Target, the HicB-like antitoxin of toxin-antitoxin system domain-containing protein: MKKLLIEVVLEKDRDGYFAYCPTLQGCYTQGKTYEAAIVAIKDAIRLHLDDRRATHQALPAPESISVTTLELAV

Starting nanobody, numbered sequentially along the chain: DVQLVESGGGLVQAGGSLRLSCAASGFTFSDYPMYWGRQAPGKGREWVSFIITGGTRTAYASSVKGRFTISRDNAKNTLYLQMNNLKPEDTALYYCAKYNGDETPGGFSWGQGTQVTVSS

Co-folded model of the target and the binder:
């Protein structure tokens, strides 16, 4: 089975979870719960990757991904 | 029965504008985030824009950001795409889509599309 590391960002607001994949332009979705948003963004990513394969575009293939959140006084 | 019917496409000169509409039926439109996508001949689908259920948050592909504006009217069950400063590379079949969610994991519903052709 092939495995791919890809980062997603989830932002919670009053309407639920907005989710997107920064590596894939246009790859966004929404879910009412964290779990629903994760399922939705995985499905959206799969479609984006399938489209890239169909047009012979390169796919991201990092060995590891690190993401952090900073809190800054403003 | 989910139905998504796009309209508003046509032939336009580069630099021009078009407004696309997507009439939705067969589901509770206001409960679903909505998408615009496009497909040019011989290419894969390109996801163009996204709008959440309440309409207050939107997102765009980098190729159209600043030129296209997605909106929705939940009272009329209609999704819109305002396209400004059109370029020949915007030529494509434009379709709206929704993610089916819990009912059909991994599935999206699509409209038939409306053709947009941008001439030089």
């Amino acid at each position: 089975m092939k495995k791919l590391l890809i980062e997603v960002v989830l932002e919670k607001d009053r309407d639920g979870y907005f989710a997107y994949c920064p590596t894939l332009q246009g790859c966004y979705t929404q879910g009412k719960t964290y779990e629903a948003a994760i399922v939705a963004i995985k499905d959206a990513i799969r479609l984006h990757l399938d489209d890239r394969r169909a047009t012979h575009q390169a796919l991201p293939a990092p060995e590891s991904i690190s993401v952090t959140t900073l809190e800054l006084a403003v | 029965d989910v139905q998504l019917v796009e309209s508003g496409g046509g032939l336009v000169q580069a630099g021009g504008s078009l407004r696309l509409s997507c009439a939705a039926s067969g589901f509770t439109f206001s409960d679903y985030p909505m998408y615009w996508g496009r497909q040019a001949p011989g290419k894969g689908r390109e996801w163009v824009s996204f709008i959440i259920t309440g309409g207050t948050r939107t997102a765009y592909a980098s190729s159209v950001k600043g030129r296209f504006t997605i909106s929705r009217d939940n009272a009329k069950n209609t999704l819109y795409l305002q396209m400004n400063n059109l370029k020949p590379e915007d030529t494509a079949l434009y379709y709206c889509a929704k993610y089916n969610g819990d009912e059909t994991p991994g599935g999206f519903s699509w409209g038939q599309g409306t053709q947009v052709t941008v001439s030089s």

All structures and mutation effects described here are computational predictions, not measurements.

What happens when the nanobody is mutated from alanine 59 to arginine and from phenylalanine 108 to tyrosine?

Result: Predicted binding is essentially unchanged, so the starting nanobody remains the baseline. In CDR2, Arg59 keeps alanine's contact with target Tyr28 and also reaches target Phe18. In CDR3, Tyr108 rests on the target's helical Ala44 and Leu47, as phenylalanine does. Binder Arg57 gains a salt bridge to target Asp13, but the extra contacts bring no net benefit.

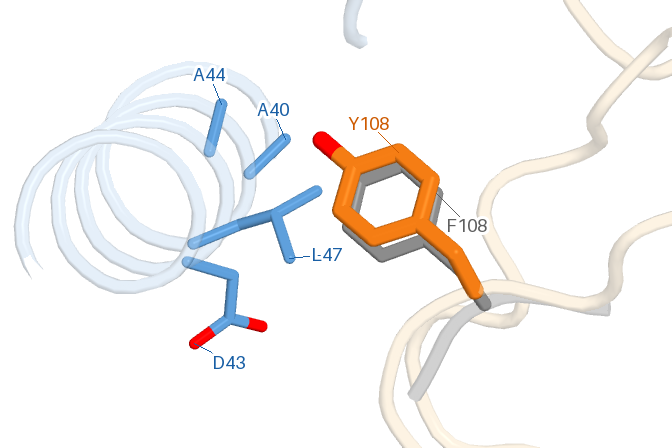
Phenylalanine 108 to tyrosine, with the old side chain gray, the new one orange, and target residues including Ala44 and Leu47 blue. These views use one predicted model apiece and draw its polar contacts as dashes; the text goes by what most predictions agree on, which may be fewer bonds.

How does a design with alanine 59 to aspartate and tyrosine 99 to leucine fare?

Result: The pair is predicted to impair binding. In the baseline, CDR3's Tyr99 lies against target Ala40 and Asp43 and hydrogen-bonds to the latter. Leucine's side chain cannot make that bond, and Asp59 would put a charge beside target Tyr28. Either could be costly, but the complex cannot be modelled reliably.

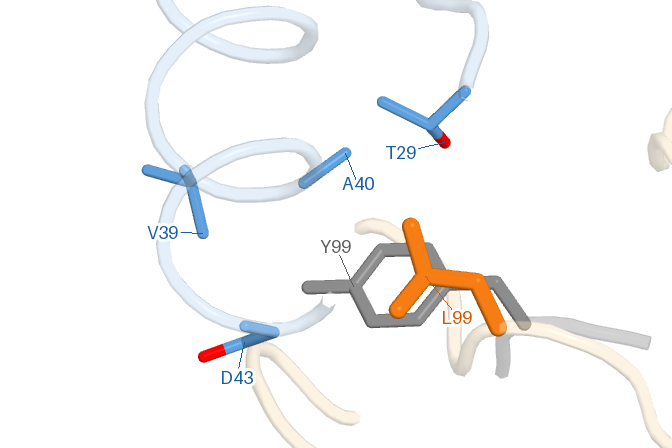
Tyrosine 99 to leucine, near target Ala40 and Asp43.

What about isoleucine 52 to serine with tyrosine 99 to asparagine?

Result: Modelled binding stays about level. CDR2's Ile52 touches target Asp15 and Gln30, whereas serine only grazes Gln30. Asn99 exchanges the hydrogen bond to target Asp43 for one to the backbone of Ala40, and binder Thr53 gains one to target Gln30. Losses and gains may cancel, and the baseline stands.

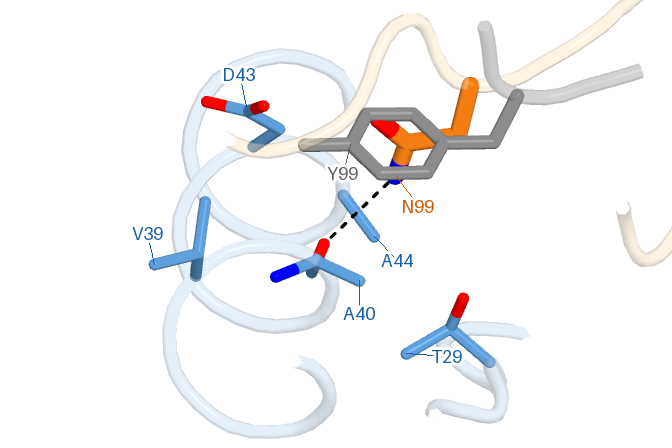
Tyrosine 99 to asparagine, near target Ala40 and Asp43.

What follows from arginine 57 to isoleucine and phenylalanine 108 to proline?

Result: Binding is expected to suffer, and the nanobody's placement becomes uncertain. Arg57 in CDR2 forms a salt bridge with target Glu11 and leans on Phe18, but isoleucine has no charge to offer. Pro108 also removes the aromatic ring that meets target Ala44 and Leu47. The two effects cannot be separated.

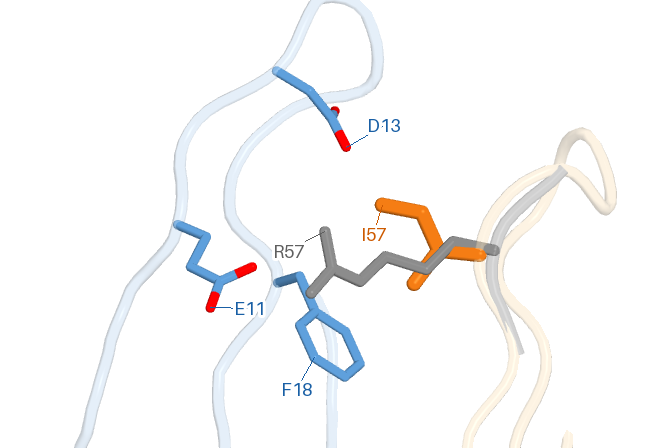
Arginine 57 to isoleucine, overlaid on the baseline's pose, with target Glu11, Asp13 and Phe18.

What do threonine 53 to lysine and tyrosine 99 to lysine do?

Result: They are predicted to impair binding, leaving no dependable bound structure. Binder Thr53 hydrogen-bonds through its backbone to target Gln30, and a long side chain might disturb that part of CDR2. Lys99 could in principle pair with target Asp43, but opposite charges do not guarantee a fit.

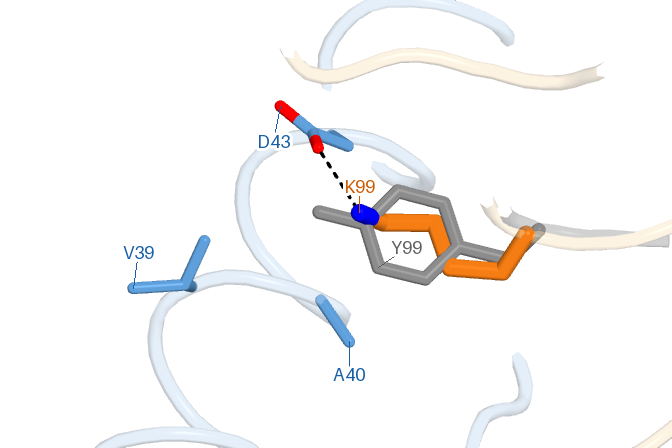
Tyrosine 99 to lysine, near target Val39, Ala40 and Asp43.

What is the effect of glycine 54 to serine?

Result: This mutation is predicted to improve binding and joins the baseline. Gly54 in CDR2 makes no consistent target contact, while serine hydrogen-bonds to Asp15 in a target loop. A small polar side chain appears well suited to reaching this acidic residue.

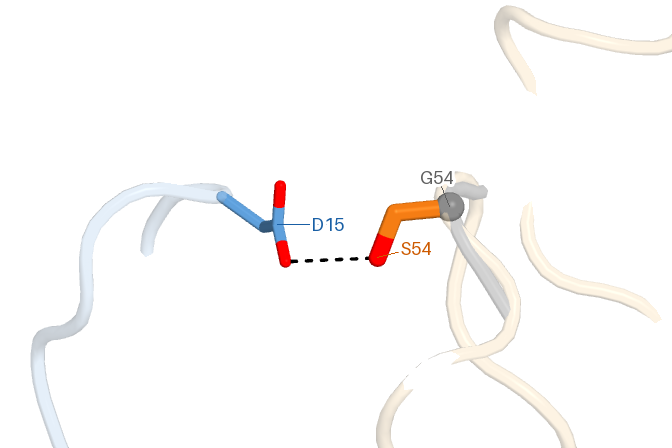
Glycine 54 to serine, beside target Asp15.

With Ser54 in place, how does tyrosine 99 to proline fare?

Result: Predicted binding falls sharply, and no trustworthy pose emerges. Proline cannot reproduce tyrosine's hydrogen bond to target Asp43 and offers less surface to Ala40. It also restricts the backbone, which may distort CDR3.

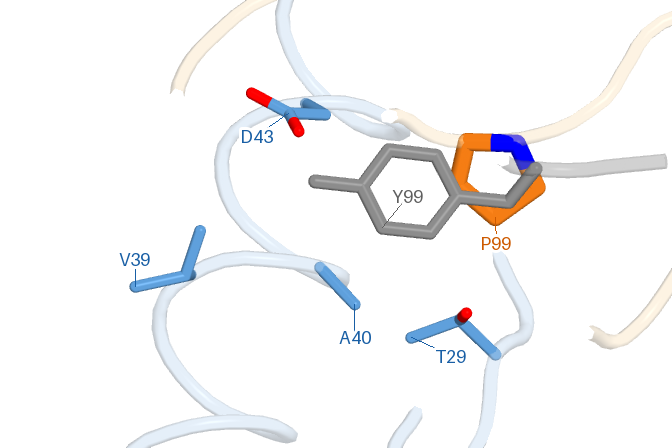
Tyrosine 99 to proline, near target Ala40 and Asp43.

What about arginine 57 to tyrosine with phenylalanine 108 to tryptophan?

Result: The combination is predicted to impair binding severely. Tyr57 cannot keep the salt bridge to target Glu11, and Trp108 needs more room beside target Ala44 and Leu47. Without a reliable pose, this design alone cannot show which matters.

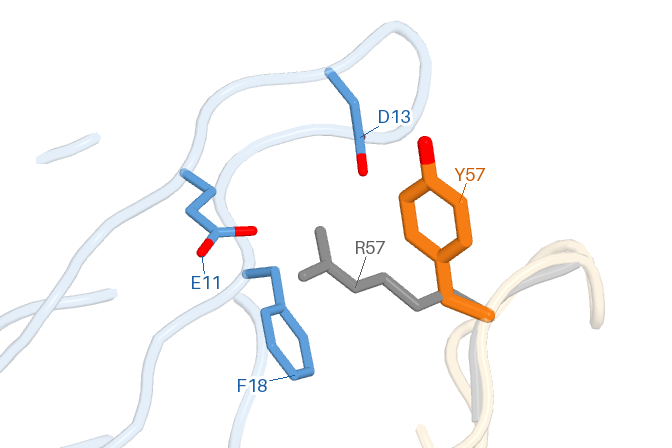
Arginine 57 to tyrosine, overlaid on the baseline's pose, with target Glu11, Asp13 and Phe18.

What does proline 33 to tyrosine do?

Result: A large loss of binding is predicted. Pro33 in CDR1 sits against Gln30 on a target strand. Tyrosine may be too bulky there, or the loop may need proline's rigidity; the modelled complex is too uncertain to say.

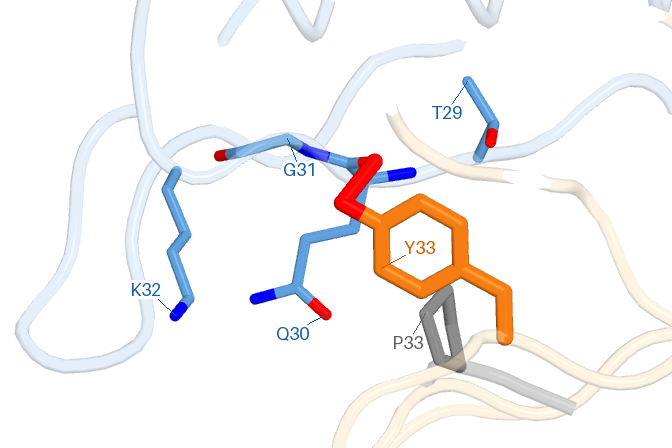
Proline 33 to tyrosine, near target Gln30 and Lys32.

How do isoleucine 52 to alanine and asparagine 100 to glycine fare?

Result: Together they are predicted to impair binding. Ala52 loses target Asp15 and scarcely reaches Gln30, while binder position 100 has no steady target contact before or after. Serine at 52 loses the same contacts in a design with no net penalty, so contacts alone do not explain this. Glycine may loosen CDR3.

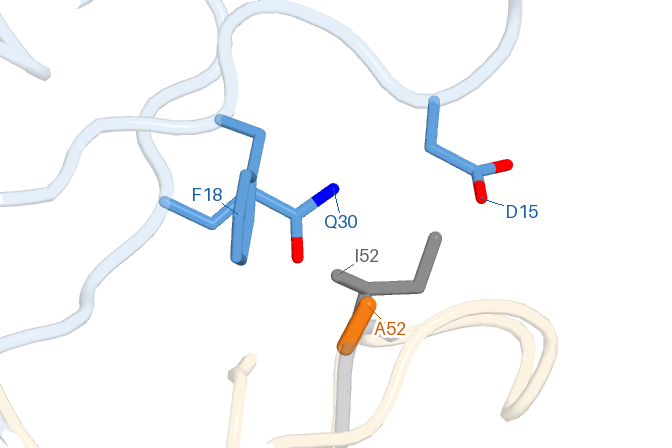
Isoleucine 52 to alanine, near target Asp15, Phe18 and Gln30.

What happens with alanine 59 to valine and phenylalanine 108 to tryptophan?

Result: Binding is predicted to improve, and both mutations enter the baseline. Val59 touches target Phe18 as well as Tyr28, and Trp108 lays a larger ring on target Ala44 and Leu47. Fuller hydrophobic packing is a plausible cause, though neither mutation is isolated. Since Trp108 is accommodated here, its earlier pairing probably suffers from the replacement of binder Arg57.

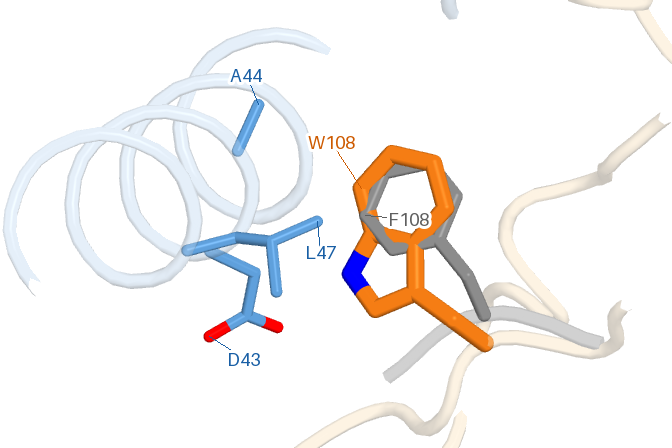
Phenylalanine 108 to tryptophan, beside target Asp43, Ala44 and Leu47.

What is the effect of tyrosine 35 to histidine?

Result: It is predicted to impair binding. Tyr35 in CDR1 nestles against target Tyr28 and hydrogen-bonds to both its backbone and Thr29. The shorter histidine keeps only the backbone bond. Framework contacts also rearrange: binder Trp47 gains target Gln25 and Tyr28 but loses its contact with Leu47 and its hydrogen bond to His48.

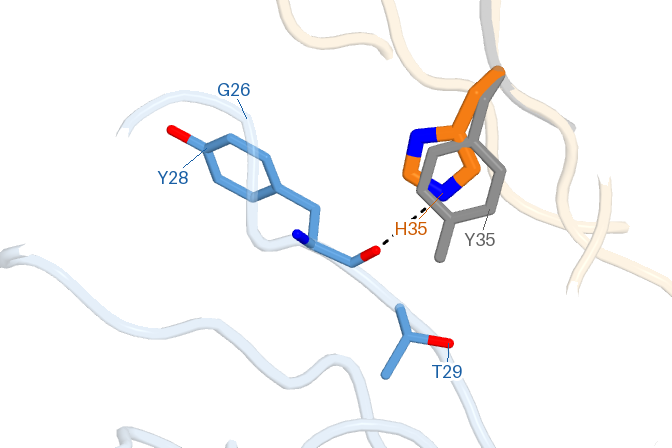
Tyrosine 35 to histidine, beside target Gly26, Tyr28 and Thr29.

What follows from threonine 56 to arginine and tyrosine 99 to glutamine?

Result: The pair is predicted to improve binding and is carried forward. In CDR2, Arg56 replaces a hydrogen bond to target Asp15 with a salt bridge, and lies against target Arg14 despite their like charges. Gln99 gives up tyrosine's packing but hydrogen-bonds to target Thr29, Asp43 and the backbone of Ala40. Binder Trp108 also gains a hydrogen bond to target Asp43. Either mutation, or both, could supply the benefit.

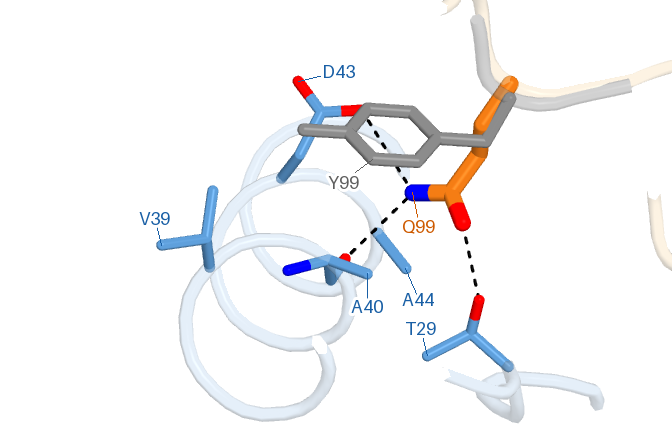
Tyrosine 99 to glutamine, near target Thr29, Ala40 and Asp43.

What about tyrosine 35 to asparagine with phenylalanine 50 to glycine?

Result: Modelled binding is greatly impaired. Phe50 in CDR2 covers target Phe18, Tyr28 and Thr29, while glycine only brushes Tyr28. Asn35 hydrogen-bonds to target Tyr28 but loses the packing there and the bond to Thr29. The nanobody shifts, making some new contacts but breaking its Arg45 salt bridge to target Asp51 and its Pro33 contact with target Gln30. The two rings probably help seat it on the target's strands.

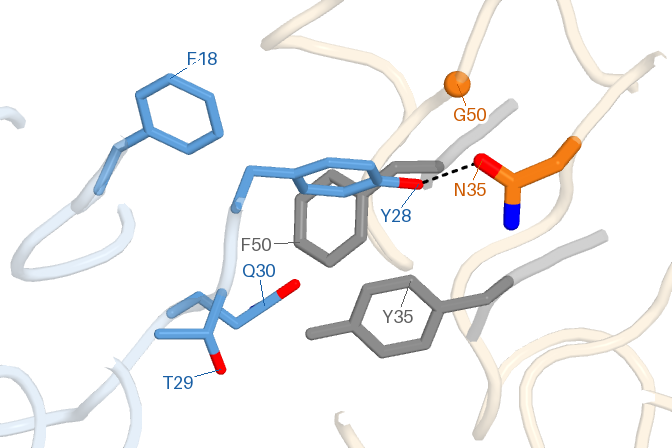
Phenylalanine 50 to glycine and tyrosine 35 to asparagine, near target Phe18, Tyr28 and Thr29.

How does phenylalanine 50 to tyrosine fare?

Result: This mutation is predicted to impair binding strongly. Tyr50 keeps the same packing partners and adds hydrogen bonds to the target backbone at Thr29 and Gln30, so the contacts do not explain the loss. Burying the hydroxyl may cost more than those bonds return.

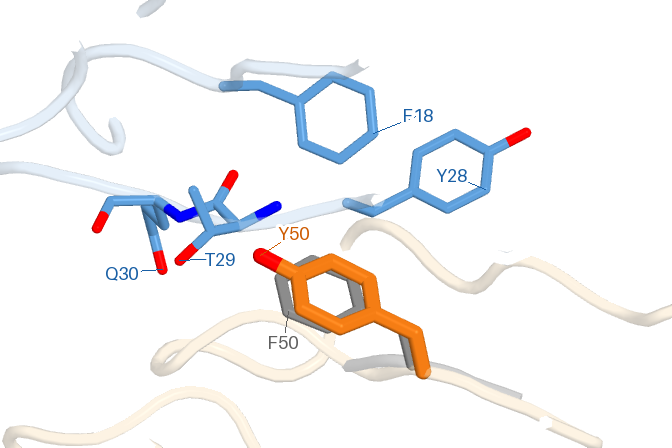
Phenylalanine 50 to tyrosine, near target Phe18, Tyr28, Thr29 and Gln30.

What does isoleucine 52 to valine do?

Result: Predicted binding hardly moves, and the baseline keeps isoleucine. Valine, one carbon smaller, retains target Gln30 but loses Asp15, suggesting that the latter contact contributes little.

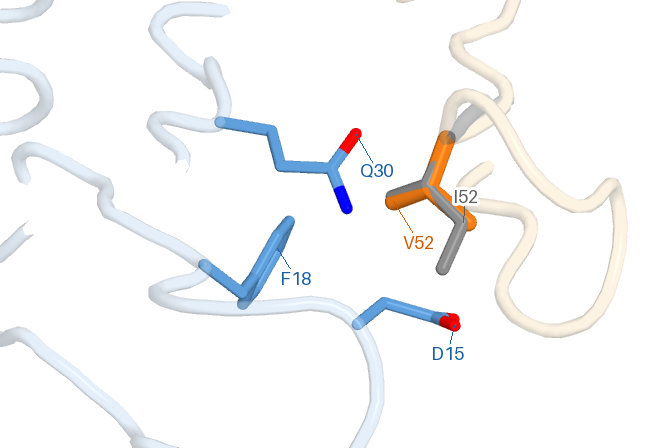
Isoleucine 52 to valine, near target Asp15, Phe18 and Gln30.

The best design carries Ser54, Arg56, Val59, Gln99 and Trp108, has a confidently modelled interface, and is predicted to bind far better than the start: DVQLVESGGGLVQAGGSLRLSCAASGFTFSDYPMYWGRQAPGKGREWVSFIITSGRRTVYASSVKGRFTISRDNAKNTLYLQMNNLKPEDTALYYCAKQNGDETPGGWSWGQGTQVTVSS

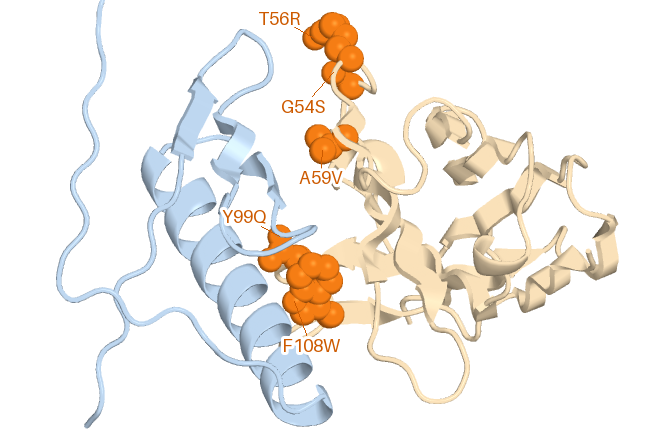
The final complex, with the target pale blue, the binder pale orange, and side chains that differ from the start as orange spheres.

The predictions favor a binder that covers the target's strand residues Phe18, Tyr28, Thr29 and Gln30 with closely fitting side chains: aromatic Tyr35 and Phe50, compact Pro33, valine at 59, and isoleucine or valine at 52. The target's acidic Glu11, Asp13 and Asp15 suit hydrogen-bond donors and positive charges, supplied by binder Ser54, Arg56 and Arg57. Along the target's helix, the favored design offers polar Gln99 to Ala40 and Asp43, Trp108 to Ala44 and Leu47, framework Trp47 and Trp110 to Leu47, and Arg45 to Asp51.

The clearest things to avoid in the binder are tyrosine at 33 or 50, histidine at 35 and proline at 99. Paired mutations also argue, less directly, against replacing Arg57 or removing the rings at 35 and 50. Extra contacts alone do not ensure better predicted binding.